Student: The target is a MarR family transcriptional regulator, with this sequence: MNNIDPVELTKGLPGIPCPIAKTLDVISTKWTFLIIRDLLIEGTLRFSDLQKSMDGISPKTLSLRLKELESQGIITRKVYPEVPPRVEYTLTDKGKQLEGIFIELKRFGLSL

The starting minibinder is: MRREREFKLSREGIERVVREFGVDEDIKRATLDVEVLENGEVSFALFLFLKDGSDDYAQVLLDQRADDPDLEKAENADEALEAAIDYYKEKVLR

Here is the predicted structure of the unmutated complex.
């Protein structure tokens, strides 16, 4: 477990955006953080489960956010060959790496 | 960012969805959304809005990725729905 020098956390590379800013672009949009949080807690969820936990989100907005997360490799979609159809969403291994970040965000939030 | 096509289903289209997919809720309206993704796949989703639900809540019946030219070429709700049903029966249920 190597500690990262705080100055290293903020350094960018020439022509490459700050890595922290890239992470924030993924997790800080209005609904995206809640989707990731729910999947970290529950593991696998249906569309309707996510919609119910996010009061006020339209189904079109939720669908868009799920497509974005899938395209970023953060979640995966599982289709079951059933009638009626069943579709579930799960974090990828890449998406699960966000767990430590969410834990530290919660720790800080509790200290306020 | 990518443009999404939204096909509003007719009453007859909704009745077909109920029959083909065994939906046992009363459906107020339904849309079939189709988008061609950057990787060339077609993303499509069928949204069902229930009579006893708000307009902001829908059941998502399909949420699929397909390499399906009939979905890409669809010009109306009937063509899009037929292509979506055929895809599900032939490629998902098989």
């Amino acid at each position: 477990m190597n500690n990262i020098d705080p100055v290293e956390l903020t350094k960018g590379l020439p022509g490459i955006p700050c890595p922290i800013a890239k992470t924030l672009d993924v997790i800080s949009t209005k609904w995206t953080f809640l989707i990731i949080r729910d999947l970290l807690i529950e593991g696998t969820l249906r569309f309707s489960d996510l919609q119910k936990s996010m009061d006020g989100i339209s189904p079109k907005t939720l669908s868009l956010r799920l497509k974005e997360l899938e395209s970023q490799g953060i979640i995966t979609r599982k289709v079951y060959p059933e009638v009626p159809p069943r579709v579930e969403y799960t974090l990828t291994d890449k998406g699960k790496q966000l767990e430590g970040i969410f834990i530290e965000l919660k720790r800080f939030g509790l200290s306020l | 960012m990518r443009r999404e096509r939204e096909f509003k289903l007719s009453r007859e289209g909704i009745e077909r969805v109920v029959r083909e997919f065994g939906v046992d809720e009363d459906i107020k309206r339904a849309t079939l959304d189709v988008e061609v993704l950057e990787n060339g796949e077609v993303s499509f989703a069928l949204f069902l809005f229930l009579k006893d639900g708000s307009d902001d809540y829908a059941q998502v019946l399909l949420d699929q990725r397909a390499d399906d030219p009939d979905l890409e070429k669809a010009e109306n709700a009937d063509e899009a729905l037929e292509a979506a049903i055929d895809y599900y029966k032939e490629k998902v249920l098989r």

Tutor: All the structures and outcomes here are model predictions, and none has been tested experimentally.

Student: Suppose Phe47Glu is introduced into the binder. What happens to binding?

Tutor: It probably weakens. The binder's Phe47, on its third strand, rests against target Pro59, Lys60 and Ser63. With glutamate, no reliable complex emerges, suggesting that this patch prefers a nonpolar surface to a charge.

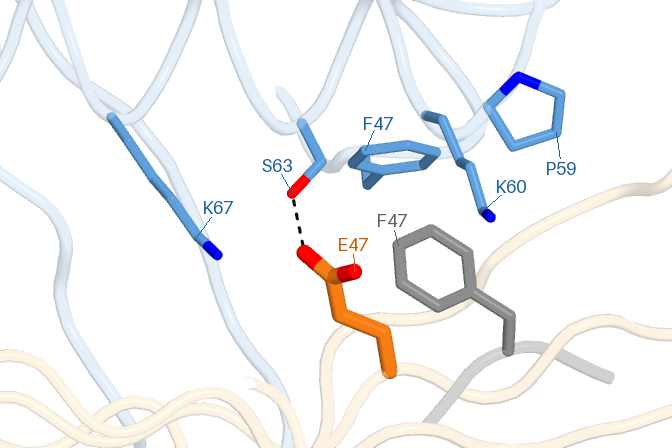
Phe47Glu beside target Pro59, Lys60 and Ser63, with the old side chain gray, the new one orange and target residues blue. The close-ups each come from a single predicted structure, whose polar contacts are dashed; the text goes by what most predictions agree on, which may be fewer bonds.

Student: Does Gln64Ser loosen the binder's grip?

Tutor: No, the predicted grip tightens. On the fourth strand, glutamine leans on target Val79, whereas serine hydrogen-bonds through its backbone to target Arg77. Binder Asp63 and Val92 gain contacts, though Glu35 loses a salt bridge and Leu93 some packing. A smaller residue may let the strand settle closer. This becomes the working design.

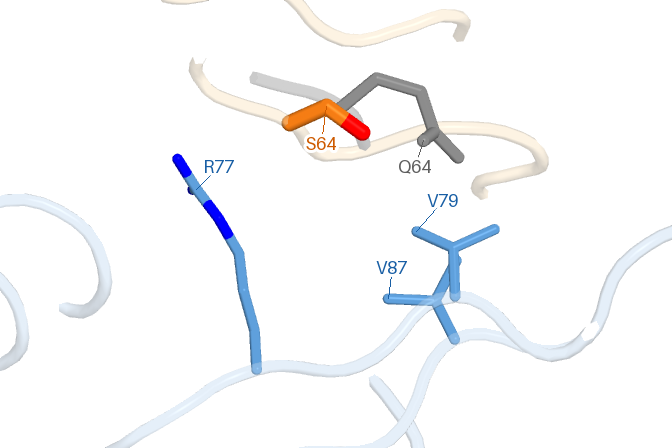
Gln64Ser with target Arg77, Val79 and Val87.

Student: Where does Lys73Arg stand against that design?

Tutor: About level, by prediction. Neither side chain, on the binder's second helix, makes lasting contact with the target, and the positive charge is conserved. We keep lysine.

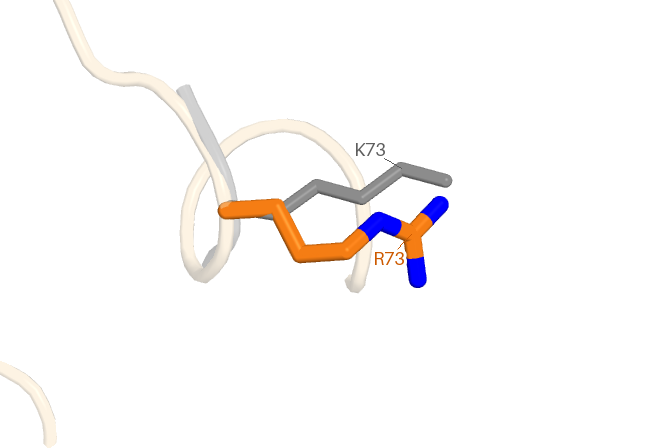
Lys73Arg, with no target residue near enough to draw.

Student: What would Arg65Asn do?

Tutor: It would likely weaken binding. Binder Arg65 lies near target Arg77, a like charge, yet asparagine leaves the binder without a dependable placement. In the starting design Arg65 also pairs with target Glu70, so its reach and charge may outweigh the repulsion.

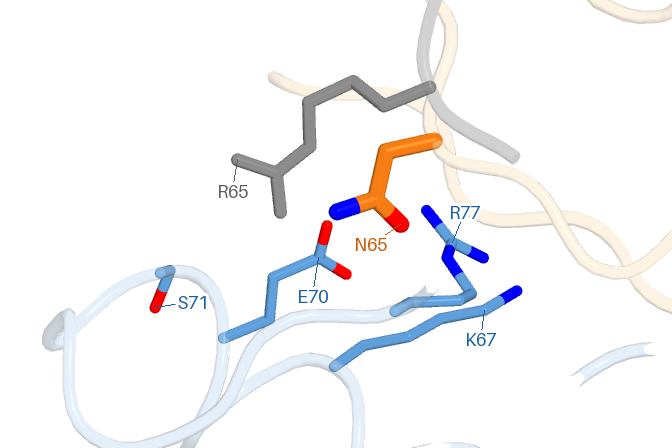
Arg65Asn near target Glu70 and Arg77.

Student: Would Phe49Met cost any grip?

Tutor: No, the computed grip stays about the same. Phenylalanine, on the third strand, lies against target Pro59, which methionine only grazes. Another nonpolar residue seems tolerable, but Phe49 stays.

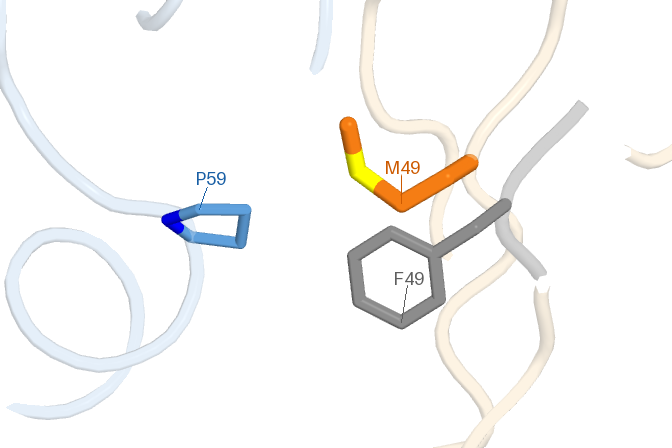
Phe49Met beside target Pro59.

Student: How does Asp33Gln+Ser64Gln compare?

Tutor: It is predicted to fall far behind, with no trustworthy pose. It removes the charge that binder Asp33 pairs with target Lys60, and undoes the helpful serine. Both mutations may contribute.

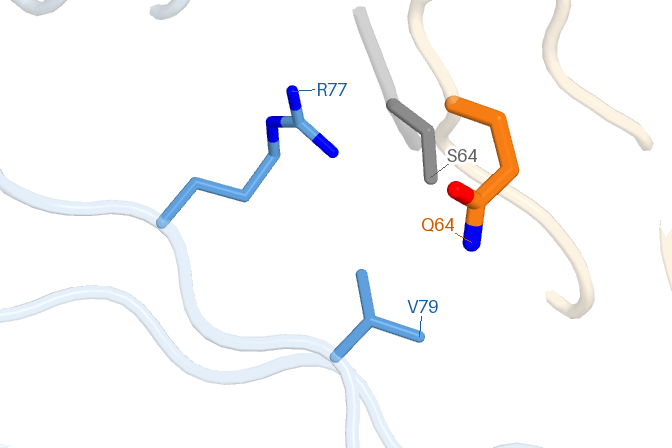
Ser64Gln with target Arg77 and Val79.

Student: Suppose we introduce Asp63Lys+Leu93Phe?

Tutor: Binding probably weakens sharply, and the modelled arrangement becomes uncertain. Binder Asp63 forms a salt bridge with target Arg77 and a hydrogen bond with target Tyr89, while binder Leu93 touches target Pro81. Lysine could repel Arg77 and phenylalanine could crowd Pro81, but their effects can't be separated.

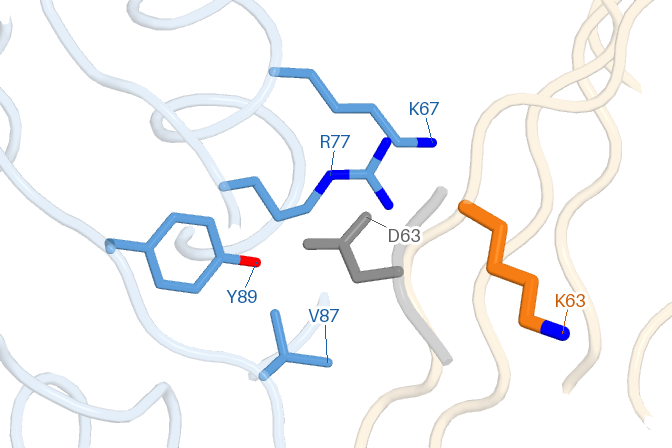
Asp63Lys near target Arg77, Val87 and Tyr89.

Student: Does Tyr57Gln loosen the hold?

Tutor: No, it is expected to tighten it. In this binder loop, tyrosine contacts target Ser48, Gln51 and Lys52, and glutamine keeps the last two. Binder Glu35 regains its salt bridge to target Lys67, while binder Asp33 loses its own. A slimmer, flexible side chain may suit this polar patch. Gln57 joins the working design.

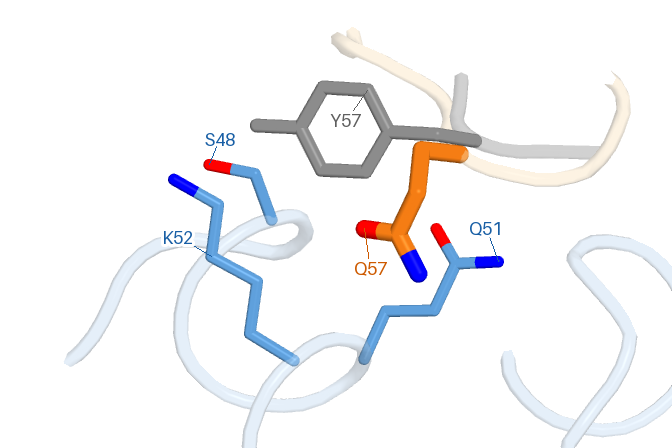
Tyr57Gln with target Ser48, Gln51 and Lys52.

Student: Where does Ser64Trp stand?

Tutor: Far behind in predicted binding. Serine now just brushes target Arg77 and Val79. Tryptophan presses against Val79, but binder Val92 loses its contact there, and binder Asp63 stops packing against target Tyr89. The large ring may displace its neighbors.

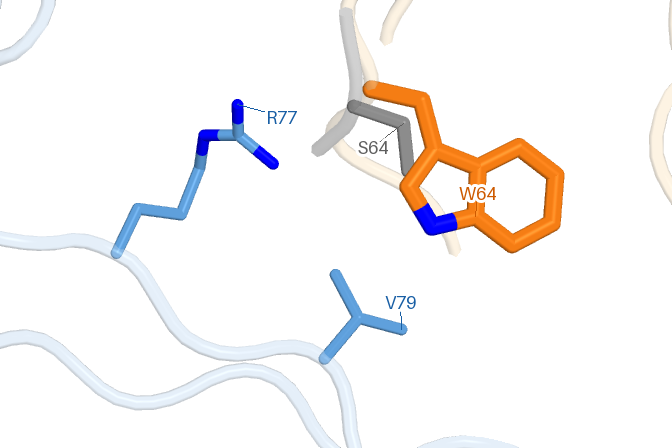
Ser64Trp beside target Arg77 and Val79.

Student: What happens with Asp63Tyr?

Tutor: Binding likely becomes much weaker, with no convincing complex. This time the aspartate alone is replaced, which suggests that its small, acidic side chain suits the space by target Arg77 and Tyr89 better than a bulky, neutral ring.

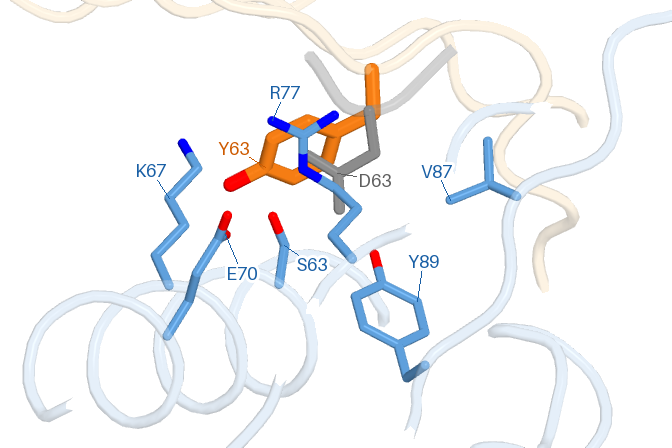
Asp63Tyr near target Arg77, Val87 and Tyr89.

Student: Would Glu4Lys+Phe49Pro lose grip?

Tutor: Yes, a great deal by prediction, and the pose is unresolved. Binder Glu4 skims target Lys60, which lysine might repel. Proline replaces the ring against target Pro59 and removes a backbone hydrogen-bond donor from a strand. Either could be responsible.

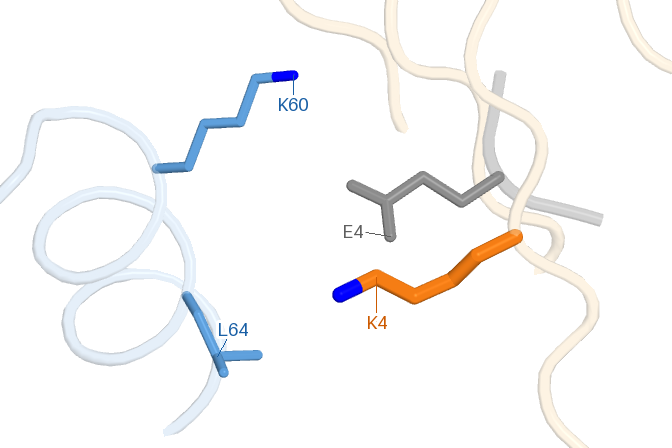
Glu4Lys near target Lys60 and Leu64.

Student: How does Leu61Val compare with the working design?

Tutor: It is computed to trail far behind. Both residues, on the fourth strand, meet target Pro85. Binder Leu93 loses target Pro81, but two salt bridges appear elsewhere, so the contacts don't explain so large a drop.

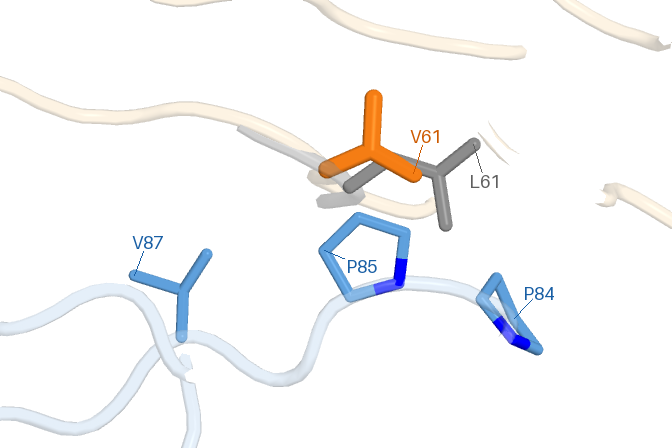
Leu61Val with target Pro84, Pro85 and Val87.

Student: Suppose Gly22Lys+Leu93Asn goes in?

Tutor: Binding would probably suffer badly, and no clear docking remains. Binder Gly22, in a loop, lightly touches target Val83 and Pro84, and Leu93, on the third helix, covers target Pro81. Charged or polar groups may suit this nonpolar target loop poorly, though neither mutation is isolated.

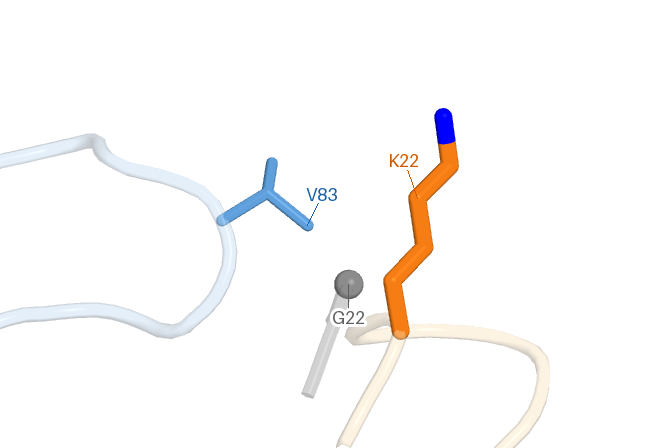
Gly22Lys beside target Val83.

Student: Does Ser64Tyr weaken the grip?

Tutor: Yes, the predicted grip is far looser, and the binder's position is in doubt. Glutamine, tryptophan and tyrosine all fare worse than serine, consistent with limited room by target Arg77 and Val79.

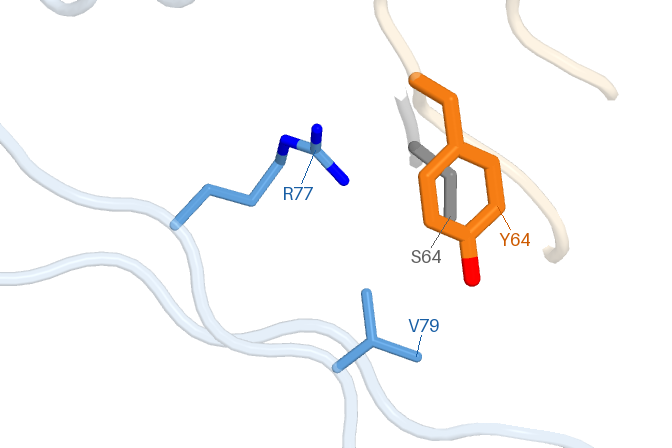
Ser64Tyr with target Arg77 and Val79.

Student: Where does Asp56Arg+Ala58Leu land?

Tutor: Far behind, by prediction, and without a credible pose. Both original loop residues hydrogen-bond through their backbones to target Gln51, and alanine also nestles against target Pro59. Larger side chains may disturb that close fit, but we can't tell which matters more.

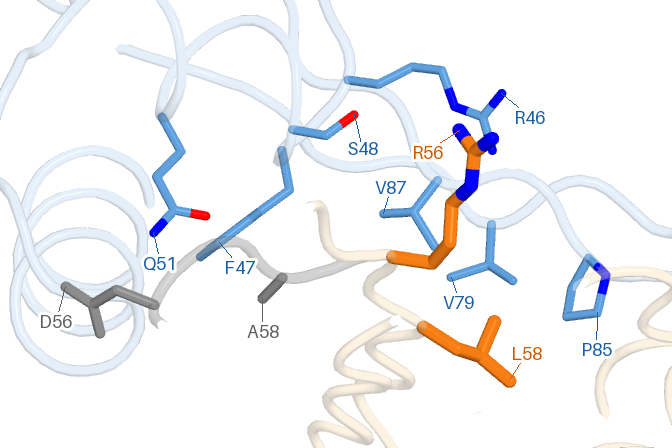
Asp56Arg+Ala58Leu laid onto the earlier design's pose, near target Phe47, Ser48 and Gln51.

Student: What would Gln57Pro do?

Tutor: It would likely weaken binding greatly. Proline keeps contact with target Gln51 and trades target Lys52 for Pro59, while binder Asp56 loses its backbone bond to Gln51. The rigid ring may distort the loop.

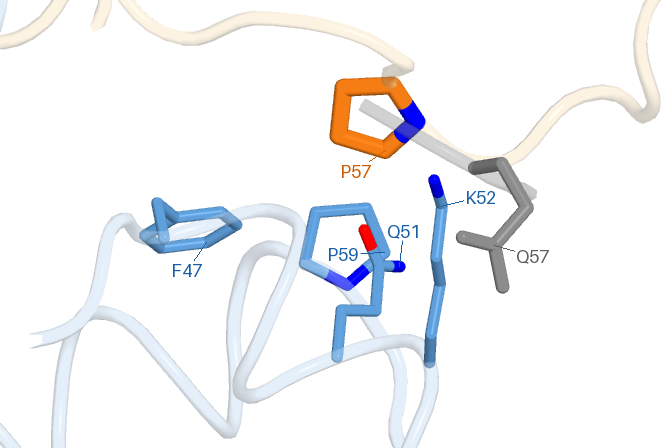
Gln57Pro with target Gln51, Lys52 and Pro59.

Student: Would Phe47Trp lose grip?

Tutor: Yes, the expected loss is large. The binder's Phe47 now sits against the target's own Phe47 and Pro59, and tryptophan yields no reliable pose. Since glutamate also fares poorly, the site seems to select for size as well as nonpolar character.

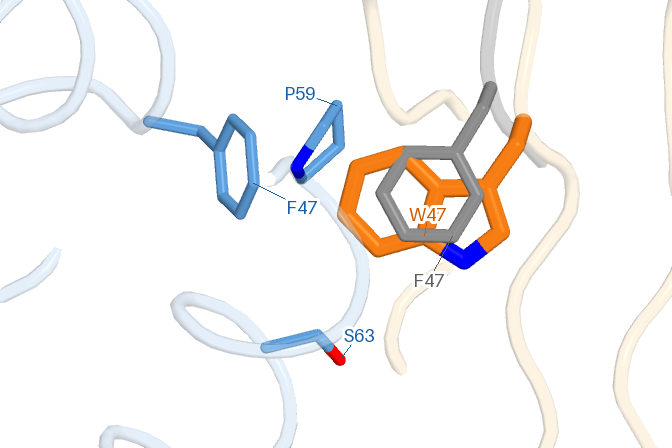
Phe47Trp beside target Phe47, Pro59 and Ser63.

Student: And where does Ala45Val+Gln59Glu stand?

Tutor: Ahead in predicted binding. On the third strand, alanine has no steady contact, while valine just reaches target Ser63 and Lys67. On the fourth, glutamine only brushes target Ser48, whereas glutamate, a stronger acceptor, hydrogen-bonds to it. Binder Asp56 and Leu62 also gain contacts with target Pro59 and Pro85, respectively. Neither mutation can take sole credit, and both are kept.

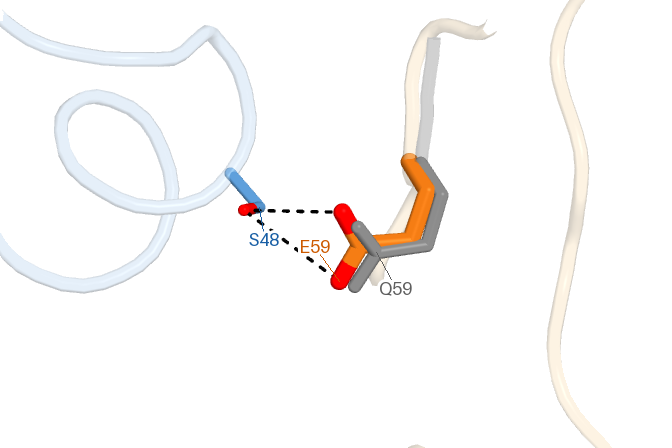
Gln59Glu beside target Ser48.

Student: Which design is best overall?

Tutor: That one, carrying Ala45Val+Tyr57Gln+Gln59Glu+Gln64Ser. It is predicted to bind far better than the start, with a confidently modelled interface. Its sequence is: MRREREFKLSREGIERVVREFGVDEDIKRATLDVEVLENGEVSFVLFLFLKDGSDDQAEVLLDSRADDPDLEKAENADEALEAAIDYYKEKVLR

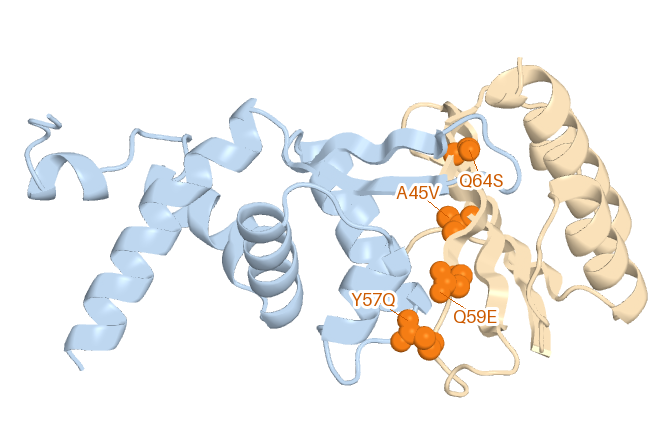
The final complex, with the target pale blue, the binder pale orange and side chains that differ from the start as orange spheres.

Student: What does this target want from a binder?

Tutor: The predictions favor well-fitted nonpolar side chains against its prolines: binder Phe47 and either Phe49 or Met49 at target Pro59, binder Leu61 at target Pro85, and binder Val92 and Leu93 at target Pro81.

Around these, they favor matched polar groups. Binder Asp63 engages target Arg77 and Tyr89, and binder Arg65 pairs with target Glu70. Acidic binder residues 6, 33 and 35 face target Lys60 and Lys67. The binder's 56–58 loop bonds to target Gln51, with glutamine preferred at 57, and binder Glu59, introduced together with Val45, reaches target Ser48.

They disfavor bulk at binder positions 63 and 64, glutamate or tryptophan at 47, proline at 57, and shortening Leu61 to valine or Arg65 to asparagine.